# Tuning an antibody against a Kribbella KTSC domain protein

A phenylalanine juts from a strand of our target, a KTSC domain-containing protein from Kribbella, and meets several antibody side chains at once. Nearby, a helix ends in a pair of arginines and runs into a loop. The binder is an antibody Fv: its heavy-chain loops CDR-H1 and CDR-H2 face the strand, CDR-H3 follows the helix end, and the light chain reaches the loop. All structures and binding effects here are computed estimates that experiments would have to confirm.

Target: MTTVAAVPQPAVCRVRVWFGEHVIADYTAEPALAMKYQAGMTRRFASLRVTIEPAVTAVRPSAGDS

Starting antibody: VH: QVQLQESGPGLVKPSETLSLTCTVSGGSISNSEYFWGWIRQPPGKGLEWIGSIYQLRLTSYNPSLKSRVTISVDTSKNQFSLKMNSMTAADTAVYYCARLEFLEDGDDPDTLVLTIAYWGQGTLVTVSS VL: QSALTQPPSVSGAPGQRVAISCTGSSAFSGSRFIVHWYQQLPRTAPKLLIYGNSNRPSGVPDRFSGSQSGTSASLVITGLQPEDEADYFCQSYDSGRSVFVFGTGTKVTVL

The predicted pose of the binder on its target:
């Protein structure tokens, strides 16, 4: 049995700006917008760590949907 | 003009905890624009960043010191403080408090650089062994 | 390991030009290299001299200038004065480790 697990393509990416271990900005969008945001924050805040990571859109529980 | 003044013991025994306070005058510790930090300098040697605090409670510490450092704020006294546990002779240094702020980069005004803009006078802490 | 290396000392006669280099390790090559400079007169606290590579705060004479290329930065003092005799430290930020890193320091001697 050949198992080629299709890794889900991320529907979104998450961009975070860090002060130490604290997240001080947190943005999630489709990859093109997330990359634009990451580039902007990296340019804006040269003295802070900025990360971008794939994320998967989760289905929210109907009872917790606001 | 903002002024920063360190206070605390000049002598600490090995394995004990250092406790230093920085009193801020000419400005408010509660101003959310600023970061407040501690830097040290062993006699005749270079500078080492210890850590900083932002918005009264968000801390960032030098990884080499993180396990034994705590920075906190007392808004009622307009002060912030450093505690450093388990002091050794290697921790003998002049300790500076500082105000850090975002300043514009010279080549790109849309870029902000976190800069150590104002320093206290420094206080010598000797760890006797 | 992140490091900023400076020459231990430089010297010049009054009126001359001296330059102090600040060279970052490979830890600084993956992001923008932005350097601040601090002057420390004997037995005093450091004072901000140059920020963001090239900006002078109010009150700093225009004989002090800074520049940056790649992972190297330079502080230049023209028209050297006796009161410029001090230690000079560069400083940058290692974003990968979230650490403020100071240079090894340079003593400027005015002959």
């Amino acid at each position: 049995m050949t198992t080629v697990a299709a890794v889900p393509q991320p529907a979104v990416c998450r961009v975070r700006v860090w002060f130490g271990e604290h997240v001080i900005a947190d943005y999630t969008a489709e990859p093109a917008l997330a990359m634009k945001y990451q580039a902007g924050m990296t340019r804006r805040f040269a003295s802070l760590r900025v990360t971008i990571e794939p994320a998967v859109t989760a289905v929210r529980p109907s009872a917790g949907d606001s | 003009q903002v002024q920063l003044q360190e206070s605390g013991p000049g002598l600490v025994k090995p394995s004990e905890t250092l406790s230093l306070t920085c009193t801020v005058s000419g400005g408010s510790i509660s101003n959310s624009e600023y970061f407040w930090g501690w830097i040290r300098q062993p006699p005749g040697k270079g500078l080492e960043w210890i850590g900083s605090i932002y918005q009264l409670r968000l801390t960032s510490y030098n990884p080499s010191l993180k396990s034994r450092v705590t920075i906190s704020v007392d808004t009622s006294k307009n002060q912030f403080s450093l505690k450093m546990n388990s002091m050794t002779a290697a921790d003998t240094a002049v300790y500076y408090c500082a105000r850090l702020e975002f300043l514009e980069d010279g080549d790109d005004p849309d870029t902000l650089v976190l800069t150590i803009a104002y320093w206290g006078q420094g206080t010598l802490v000797t760890v006797s062994s | 390991q992140s490091a900023l290396t400076q020459p231990p000392s430089v010297s010049g006669a009054p009126g001359q030009r001296v330059a102090i280099s600040c060279t970052g390790s490979s830890a600084f090559s993956g992001s923008r290299f932005i350097v601040h400079w601090y002057q420390q007169l004997p037995r005093t606290a450091p004072k901000l001299l140059i920020y963001g590579n090239s900006n002078r705060p109010s009150g700093v004479p225009d004989r002090f200038s800074g520049s940056q290329s790649g992972t190297s930065a330079s502080l230049v003092i023209t028209g050297l004065q006796p009161e410029d005799e001090a230690d000079y430290f560069c400083q940058s930020y290692d974003s990968g480790r979230s650490v403020f890193v100071f240079g090894t320091g340079t003593k400027v001697t005015v002959l």

Antibody residues carry H: or L: for the heavy or light chain, and target residues have no prefix. Numbering runs sequentially along each chain. Each step is compared with the working design, the best one so far.

1. Does H:F35D do anything to binding at all? H:Phe35, in CDR-H1, rests against the target's Phe19. Replacing it weakens predicted binding sharply, and the substitution is dropped. No reliable bound arrangement emerges. The likely problem is that a short, charged aspartate, which prefers water, is a poor partner for an aromatic ring.

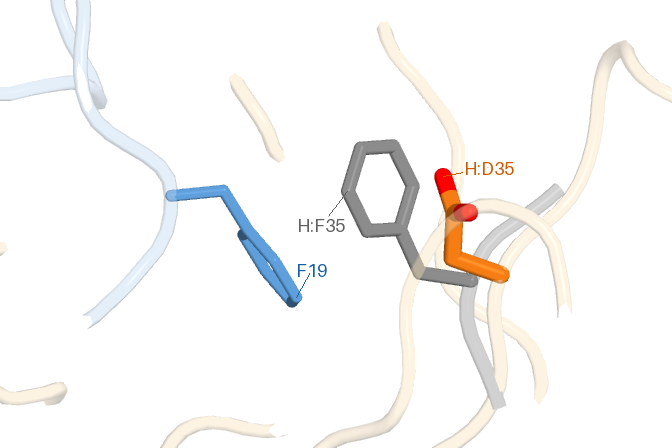
H:F35D laid onto the earlier pose beside Phe19, with the old side chain gray, the new one orange and the target blue. These views use one predicted model apiece and draw its polar contacts as dashes; the discussion ignores those that don't recur across predictions.

2. How does L:F28Y alter the interaction? L:Phe28, in CDR-L1, has no lasting contact with the target. The predicted interaction is essentially unaltered, so the working design stays. Tyrosine makes no steady contact either, which probably explains why its hydroxyl matters so little. Elsewhere, L:Ser98 settles against Gly20.

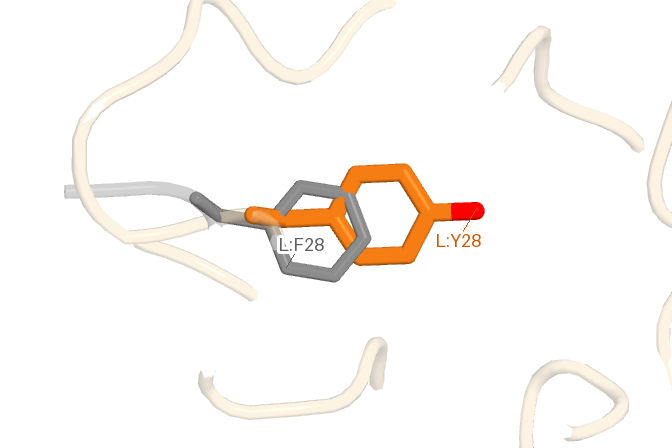
L:F28Y, with no target residue near enough to show.

3. Could H:L112D give the binder a tighter hold? H:Leu112, in CDR-H3, lies against Arg44, and its backbone hydrogen-bonds to the backbones of Arg44 and Ala46. No, the predicted hold is looser, and leucine stays. The variant has no dependable pose. Aspartate beside arginine sounds attractive, but this position may need a larger, less polar side chain to cover the arginine's carbon atoms.

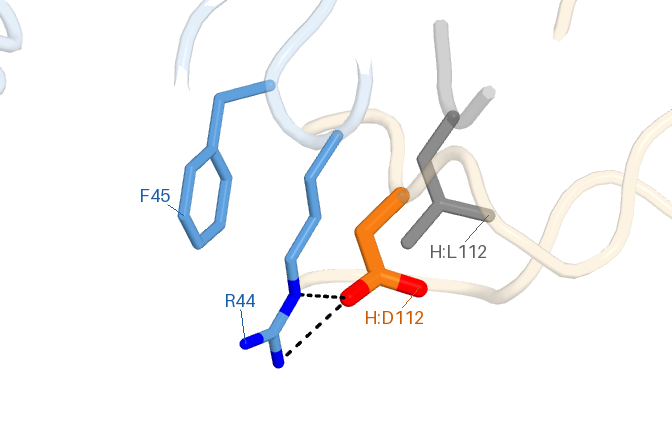
H:L112D beside Arg44 and Phe45.

4. Do H:L112Y and L:S98T together weaken or strengthen binding? The same leucine on Arg44 is replaced, along with a CDR-L3 serine that grazes Gly20 and Arg49. Predicted binding is steady, and neither substitution is kept. Tyrosine preserves the backbone bonds and the Arg44 contact, while threonine meets Gly20. Around His22, H:Phe35 and H:Ser52 gain contacts as H:Leu58 and H:Thr59 lose theirs. Position H:112 seems to accept another large, uncharged residue.

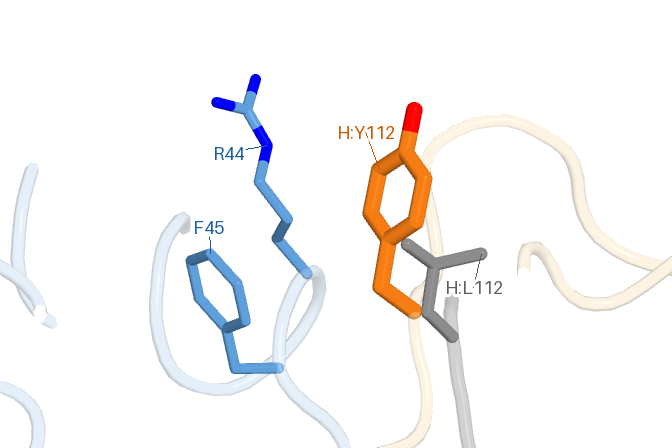
H:L112Y beside Arg44 and Phe45.

5. Would H:S60N be worth keeping? H:Ser60, in CDR-H2, sits against Phe19. Not especially: predicted binding barely changes, and serine stays. Asparagine touches His22 instead. L:Tyr93 gains contact with Phe19 and a hydrogen bond to the Gly20 backbone, and L:Ser98 meets Gly20, but H:Tyr54 leaves Phe19. The gains and losses may simply cancel.

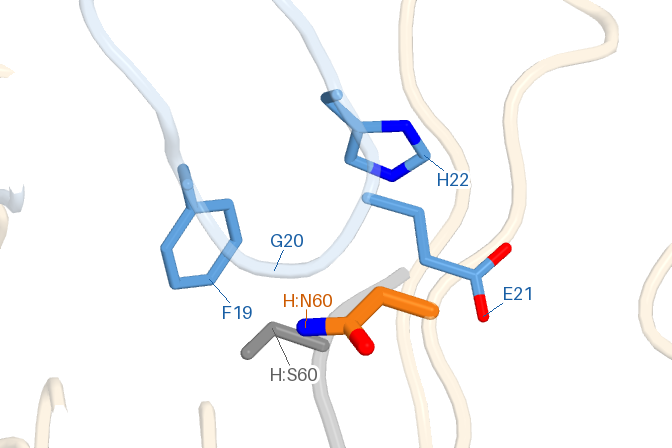
H:S60N among Phe19, Gly20, Glu21 and His22.

6. Does H:P109I make any difference to binding? H:Pro109, in CDR-H3, only brushes Arg44. Not really: the prediction is neutral, and proline is retained. Isoleucine is just as peripheral. H:Asp110 loses its salt bridge to Arg43, perhaps offset by L:Ser95 reaching Arg49 and L:Ser98 reaching Gly20.

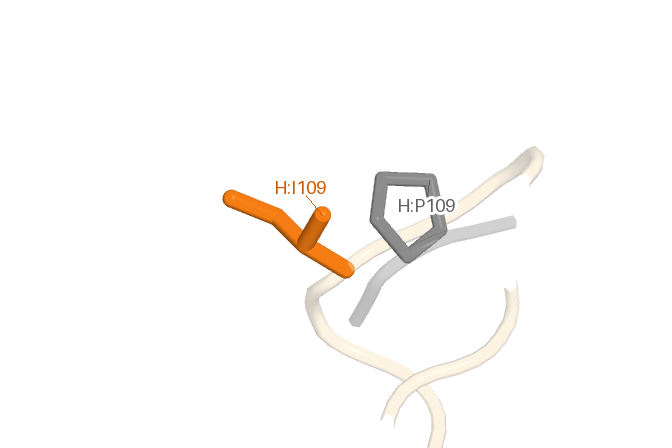
H:P109I, with no target residue close enough to draw.

7. How does L:S98F change the interaction? L:Ser98 makes only glancing contact with Gly20 and Arg49. The modelled interaction is about as strong as before, so serine remains. The new ring leans on Gly20, and L:Arg32 meets Ala46. There appears to be room here, but glycine offers a ring little surface to bury.

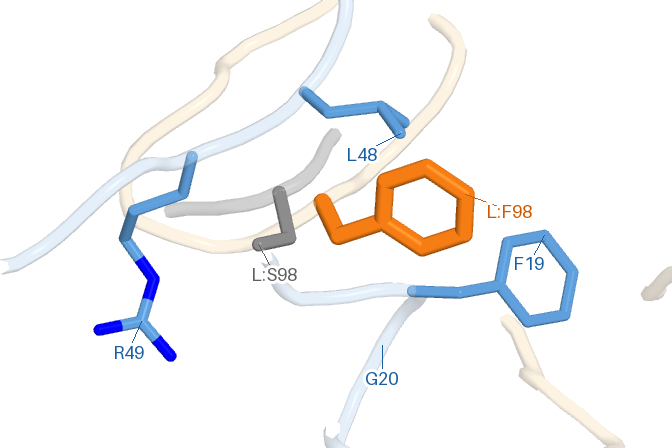
L:S98F near Phe19, Gly20, Leu48 and Arg49.

8. Could H:V113A with H:T115P tighten the hold? In CDR-H3, H:Val113 skims Ser47, and H:Thr115 has no consistent target contact. No, the predicted hold is far looser, and both are discarded. No trustworthy pose is found. Proline restricts the backbone and removes its amide hydrogen, so it could distort the loop, but its effect cannot be separated from the alanine's.

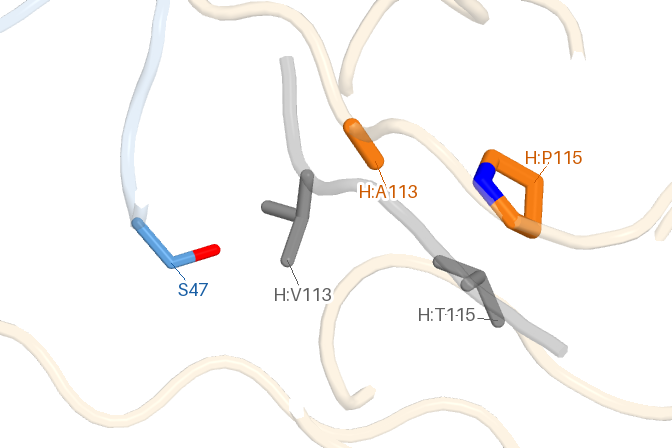
H:V113A and H:T115P near Ser47.

9. Does H:T111L weaken or strengthen binding? H:Thr111, in CDR-H3, hydrogen-bonds to the backbone of Arg43. It weakens predicted binding, so threonine stays. The variant's placement is uncertain, but the chemistry suggests a reason. Backbone carbonyls at the end of a helix often lack partners, and leucine has no hydroxyl to offer them.

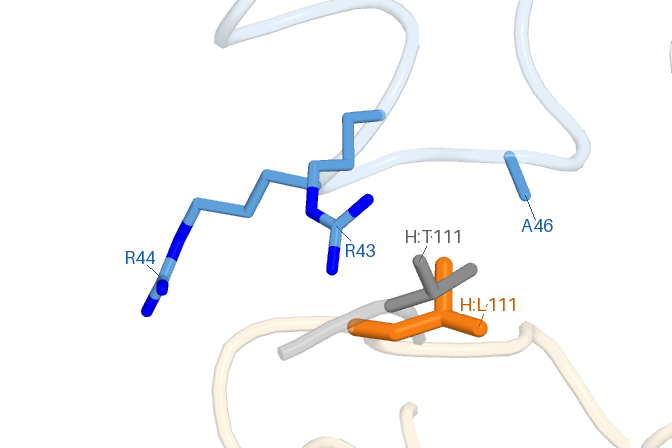
H:T111L near Arg43, Arg44 and Ala46.

10. Would H:F102I be worth adopting? H:Phe102, in CDR-H3, nestles against Phe45 and Leu48. No, predicted binding declines steeply, and the ring is retained. The variant finds no convincing way to sit on the target. Isoleucine is also hydrophobic, so this patch probably needs the reach and flat face of phenylalanine as well.

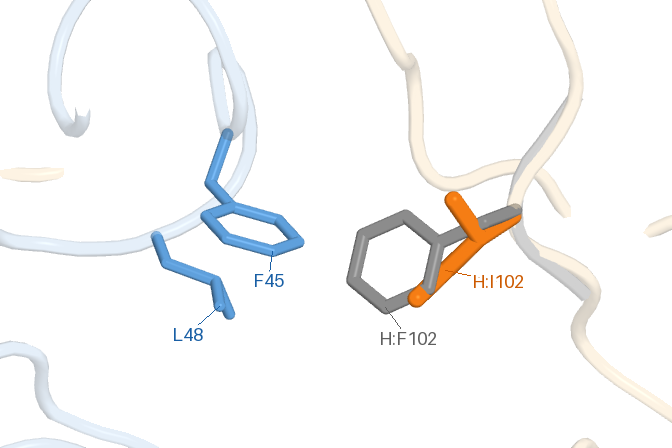
H:F102I laid onto the earlier pose beside Phe45 and Leu48.

11. Do H:S60Y and H:F102L together affect binding at all? The serine touches Phe19, and the phenylalanine touches Phe45 and Leu48. Yes, they greatly weaken predicted binding and are rejected. There is no reliable pose to inspect. Losing the H:102 ring would fit step 10, although a bulky tyrosine could also crowd Phe19.

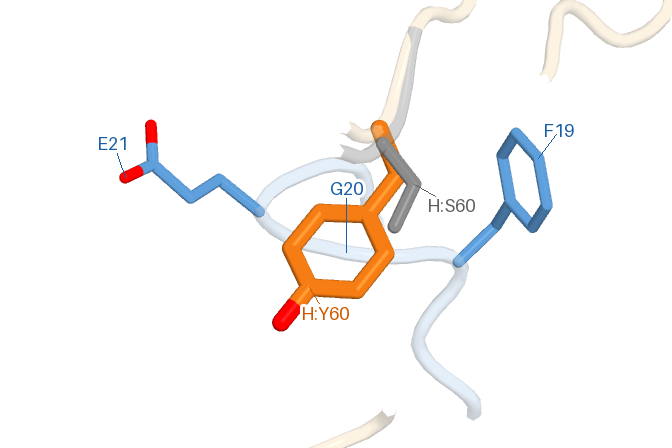
H:S60Y beside Phe19, Gly20 and Glu21.

12. How does H:T59A alter the interaction? H:Thr59, in CDR-H2, hydrogen-bonds to His22 through its backbone. The predicted interaction is enhanced, and H:T59A joins the working design. Alanine keeps that bond, which needs no particular side chain. Over on the light chain, L:Arg32 meets Ala46 and L:Ser95 meets Arg49. The antibody may seat itself a little differently, but the local contacts do not explain the gain.

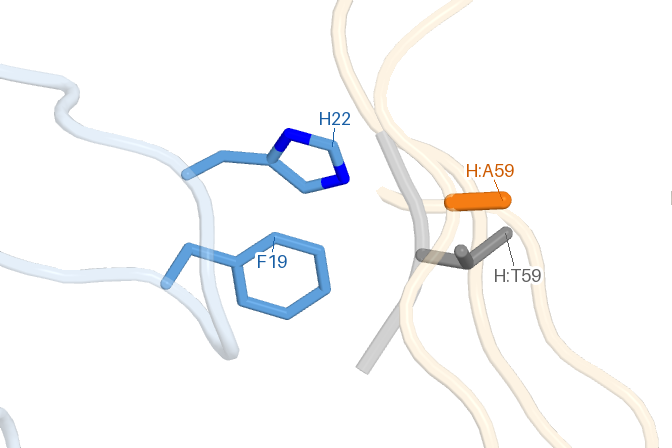
H:T59A near Phe19 and His22.

13. Could H:D108W give a tighter hold? H:Asp108, in CDR-H3, forms a salt bridge with Arg43. No, the hold is predicted to loosen, so aspartate stays. Tryptophan finds no stable contact, H:Asp110 loses its own bridge to Arg43, and L:Arg32 leaves Ala46. The aspartates probably cooperate in holding the positively charged arginine, a job that bulk cannot do.

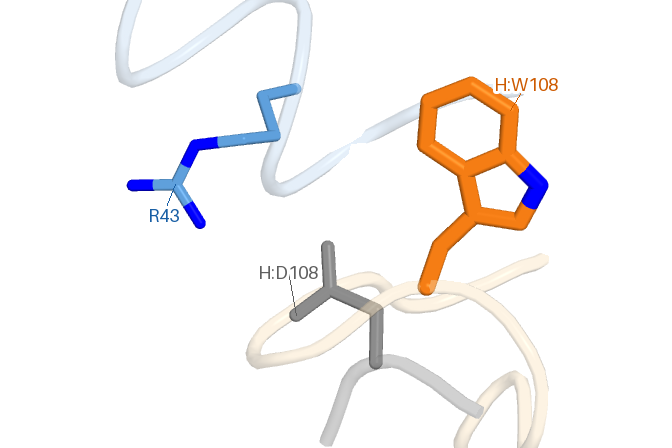
H:D108W beside Arg43.

14. Does H:V113H weaken or strengthen binding? This CDR-H3 valine lies just within reach of Ser47. It strengthens predicted binding, and the working design now carries H:V113H alongside H:T59A. Histidine lightly touches Ala46, while the contacts of L:Arg32 with Ala46 and L:Ser95 with Arg49 disappear. A polar ring may suit this loop edge, though the contacts give no clear explanation.

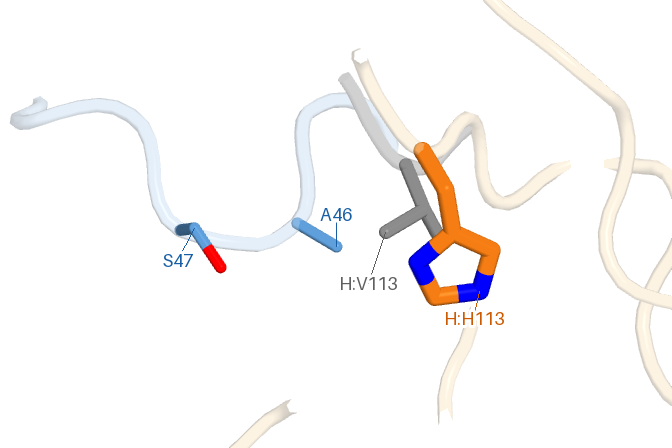
H:V113H beside Ala46 and Ser47.

15. Would H:L58T with H:T111D be worth keeping? H:Leu58, in CDR-H2, rests on His22, and H:Thr111 bonds to the Arg43 backbone. No, predicted binding declines, and both are dropped. H:Thr58 still touches His22 and bonds to it through its backbone, but H:Asp111 only grazes Arg43, Arg44 and Ala46. H:Tyr54 and H:Ser60 leave Phe19 and H:Ala59 loses its His22 bond, while H:Phe35 and H:Trp49 gain strand contacts. Losing the threonine's hydrogen bond echoes step 9, but either substitution could contribute.

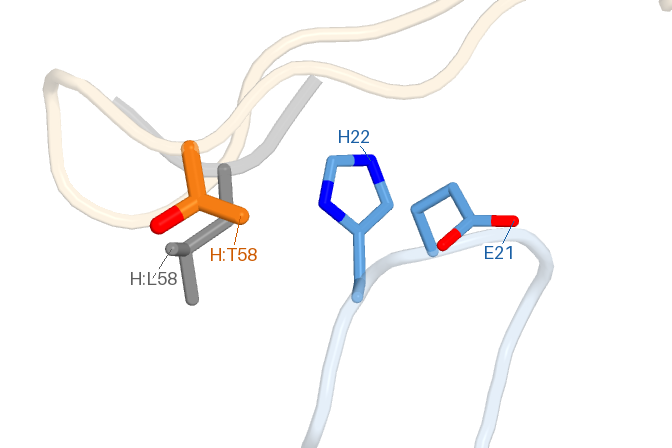
H:L58T near Glu21 and His22, with the old binder laid onto the new pose.

16. Does H:S52F do anything to binding? H:Ser52, in CDR-H2, sits at the fringe of Phe19. Not really: the computed effect is neutral, and serine remains. Phenylalanine also just brushes Phe19, so the rings apparently fail to pair up usefully. L:Ser95 and L:Ser98 pick up Arg49 and Gly20 respectively, while L:Ile34 loses contact with Ala46.

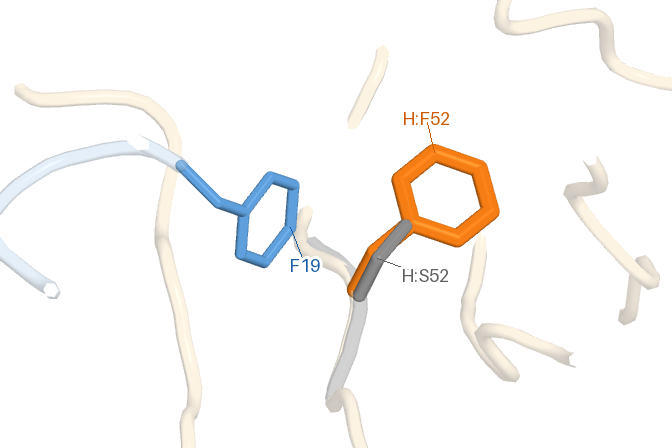
H:S52F near Phe19.

17. How do H:F35I and H:S60L alter the interaction? Both original residues lie against Phe19. The predicted interaction is diminished, and neither is kept. Both replacements still touch Phe19, leucine also reaches Gly20, and L:Ile34 leaves Ala46. Shape seems to matter beyond hydrophobicity here, though the cost could come from the lost ring, the larger residue at H:60, or both.

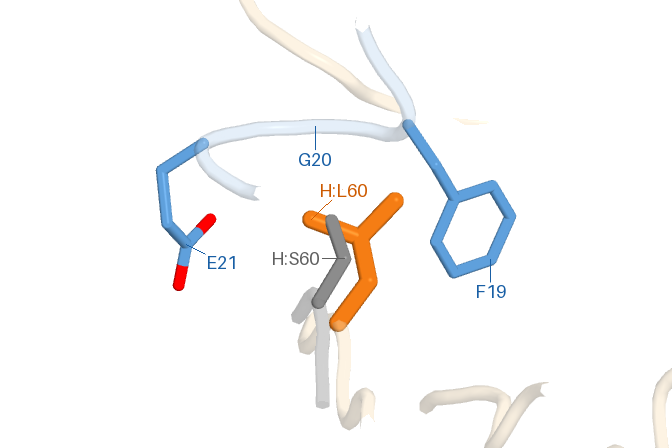
H:S60L beside Phe19, Gly20 and Glu21.

18. Could L:F28Y with L:I34D tighten the hold? In CDR-L1, L:Phe28 makes no regular target contact, while L:Ile34 rests on Ala46. Yes, the predicted hold is tighter, and both enter the working design. Tyrosine stays off the target, and aspartate keeps the Ala46 contact. L:Arg32 meets Ala46, L:Ser95 meets Arg49, and L:Tyr93 bonds to the Gly20 backbone. Aspartate might help position the nearby L:Arg32. L:F28Y alone is neutral in step 2, but L:I34D is never tested alone, so the credit goes to the pair.

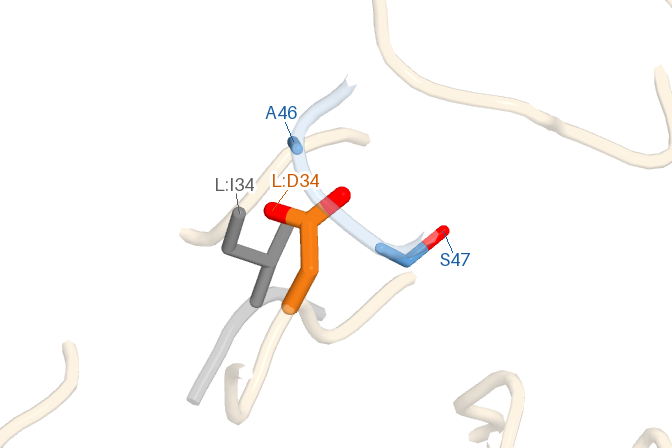
L:I34D beside Ala46 and Ser47.

The best design combines H:T59A, H:V113H, L:F28Y and L:I34D. It is predicted to bind far better than the starting antibody, with a well-defined modelled interface in which H:His113 now rests on Ala46 and L:Phe100 joins the group around Phe19.

Final antibody: VH: QVQLQESGPGLVKPSETLSLTCTVSGGSISNSEYFWGWIRQPPGKGLEWIGSIYQLRLASYNPSLKSRVTISVDTSKNQFSLKMNSMTAADTAVYYCARLEFLEDGDDPDTLHLTIAYWGQGTLVTVSS VL: QSALTQPPSVSGAPGQRVAISCTGSSAYSGSRFDVHWYQQLPRTAPKLLIYGNSNRPSGVPDRFSGSQSGTSASLVITGLQPEDEADYFCQSYDSGRSVFVFGTGTKVTVL

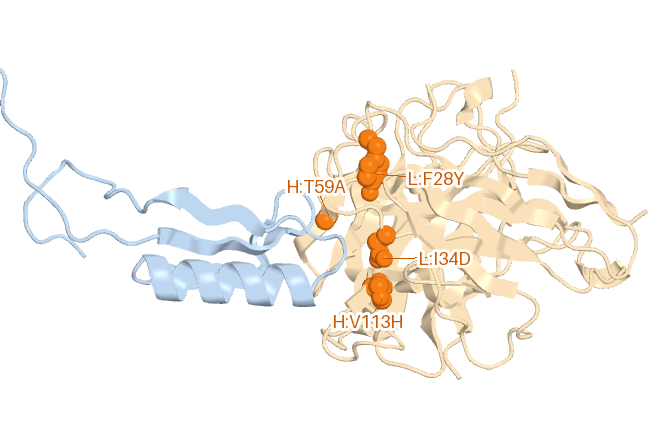
The whole final complex, with the target pale blue, the binder pale orange and the side chains that differ from the start as orange spheres.

So what does this target want from a binder? The predictions favor aromatic rings on its hydrophobic patches: H:Phe35 on Phe19, with H:Tyr54 alongside, and H:Phe102 on Phe45 and Leu48. At the helix end they favor aspartates at H:108 and H:110 facing Arg43, a hydroxyl at H:111 for that arginine's backbone, and a large, uncharged residue at H:112, whose backbone pairs with Arg44 and Ala46.

Around that core, the predictions favor alanine at H:59, histidine at H:113, and L:Asp34 together with L:Tyr28. Extra bulk at H:52 or L:98 brings no expected benefit. They argue against aspartate at H:35 or H:112, an aliphatic replacement for the H:102 ring, and giving up the polar contacts with Arg43. Large residues at H:60 and proline at H:115 also deserve caution, although the evidence there comes only from paired substitutions.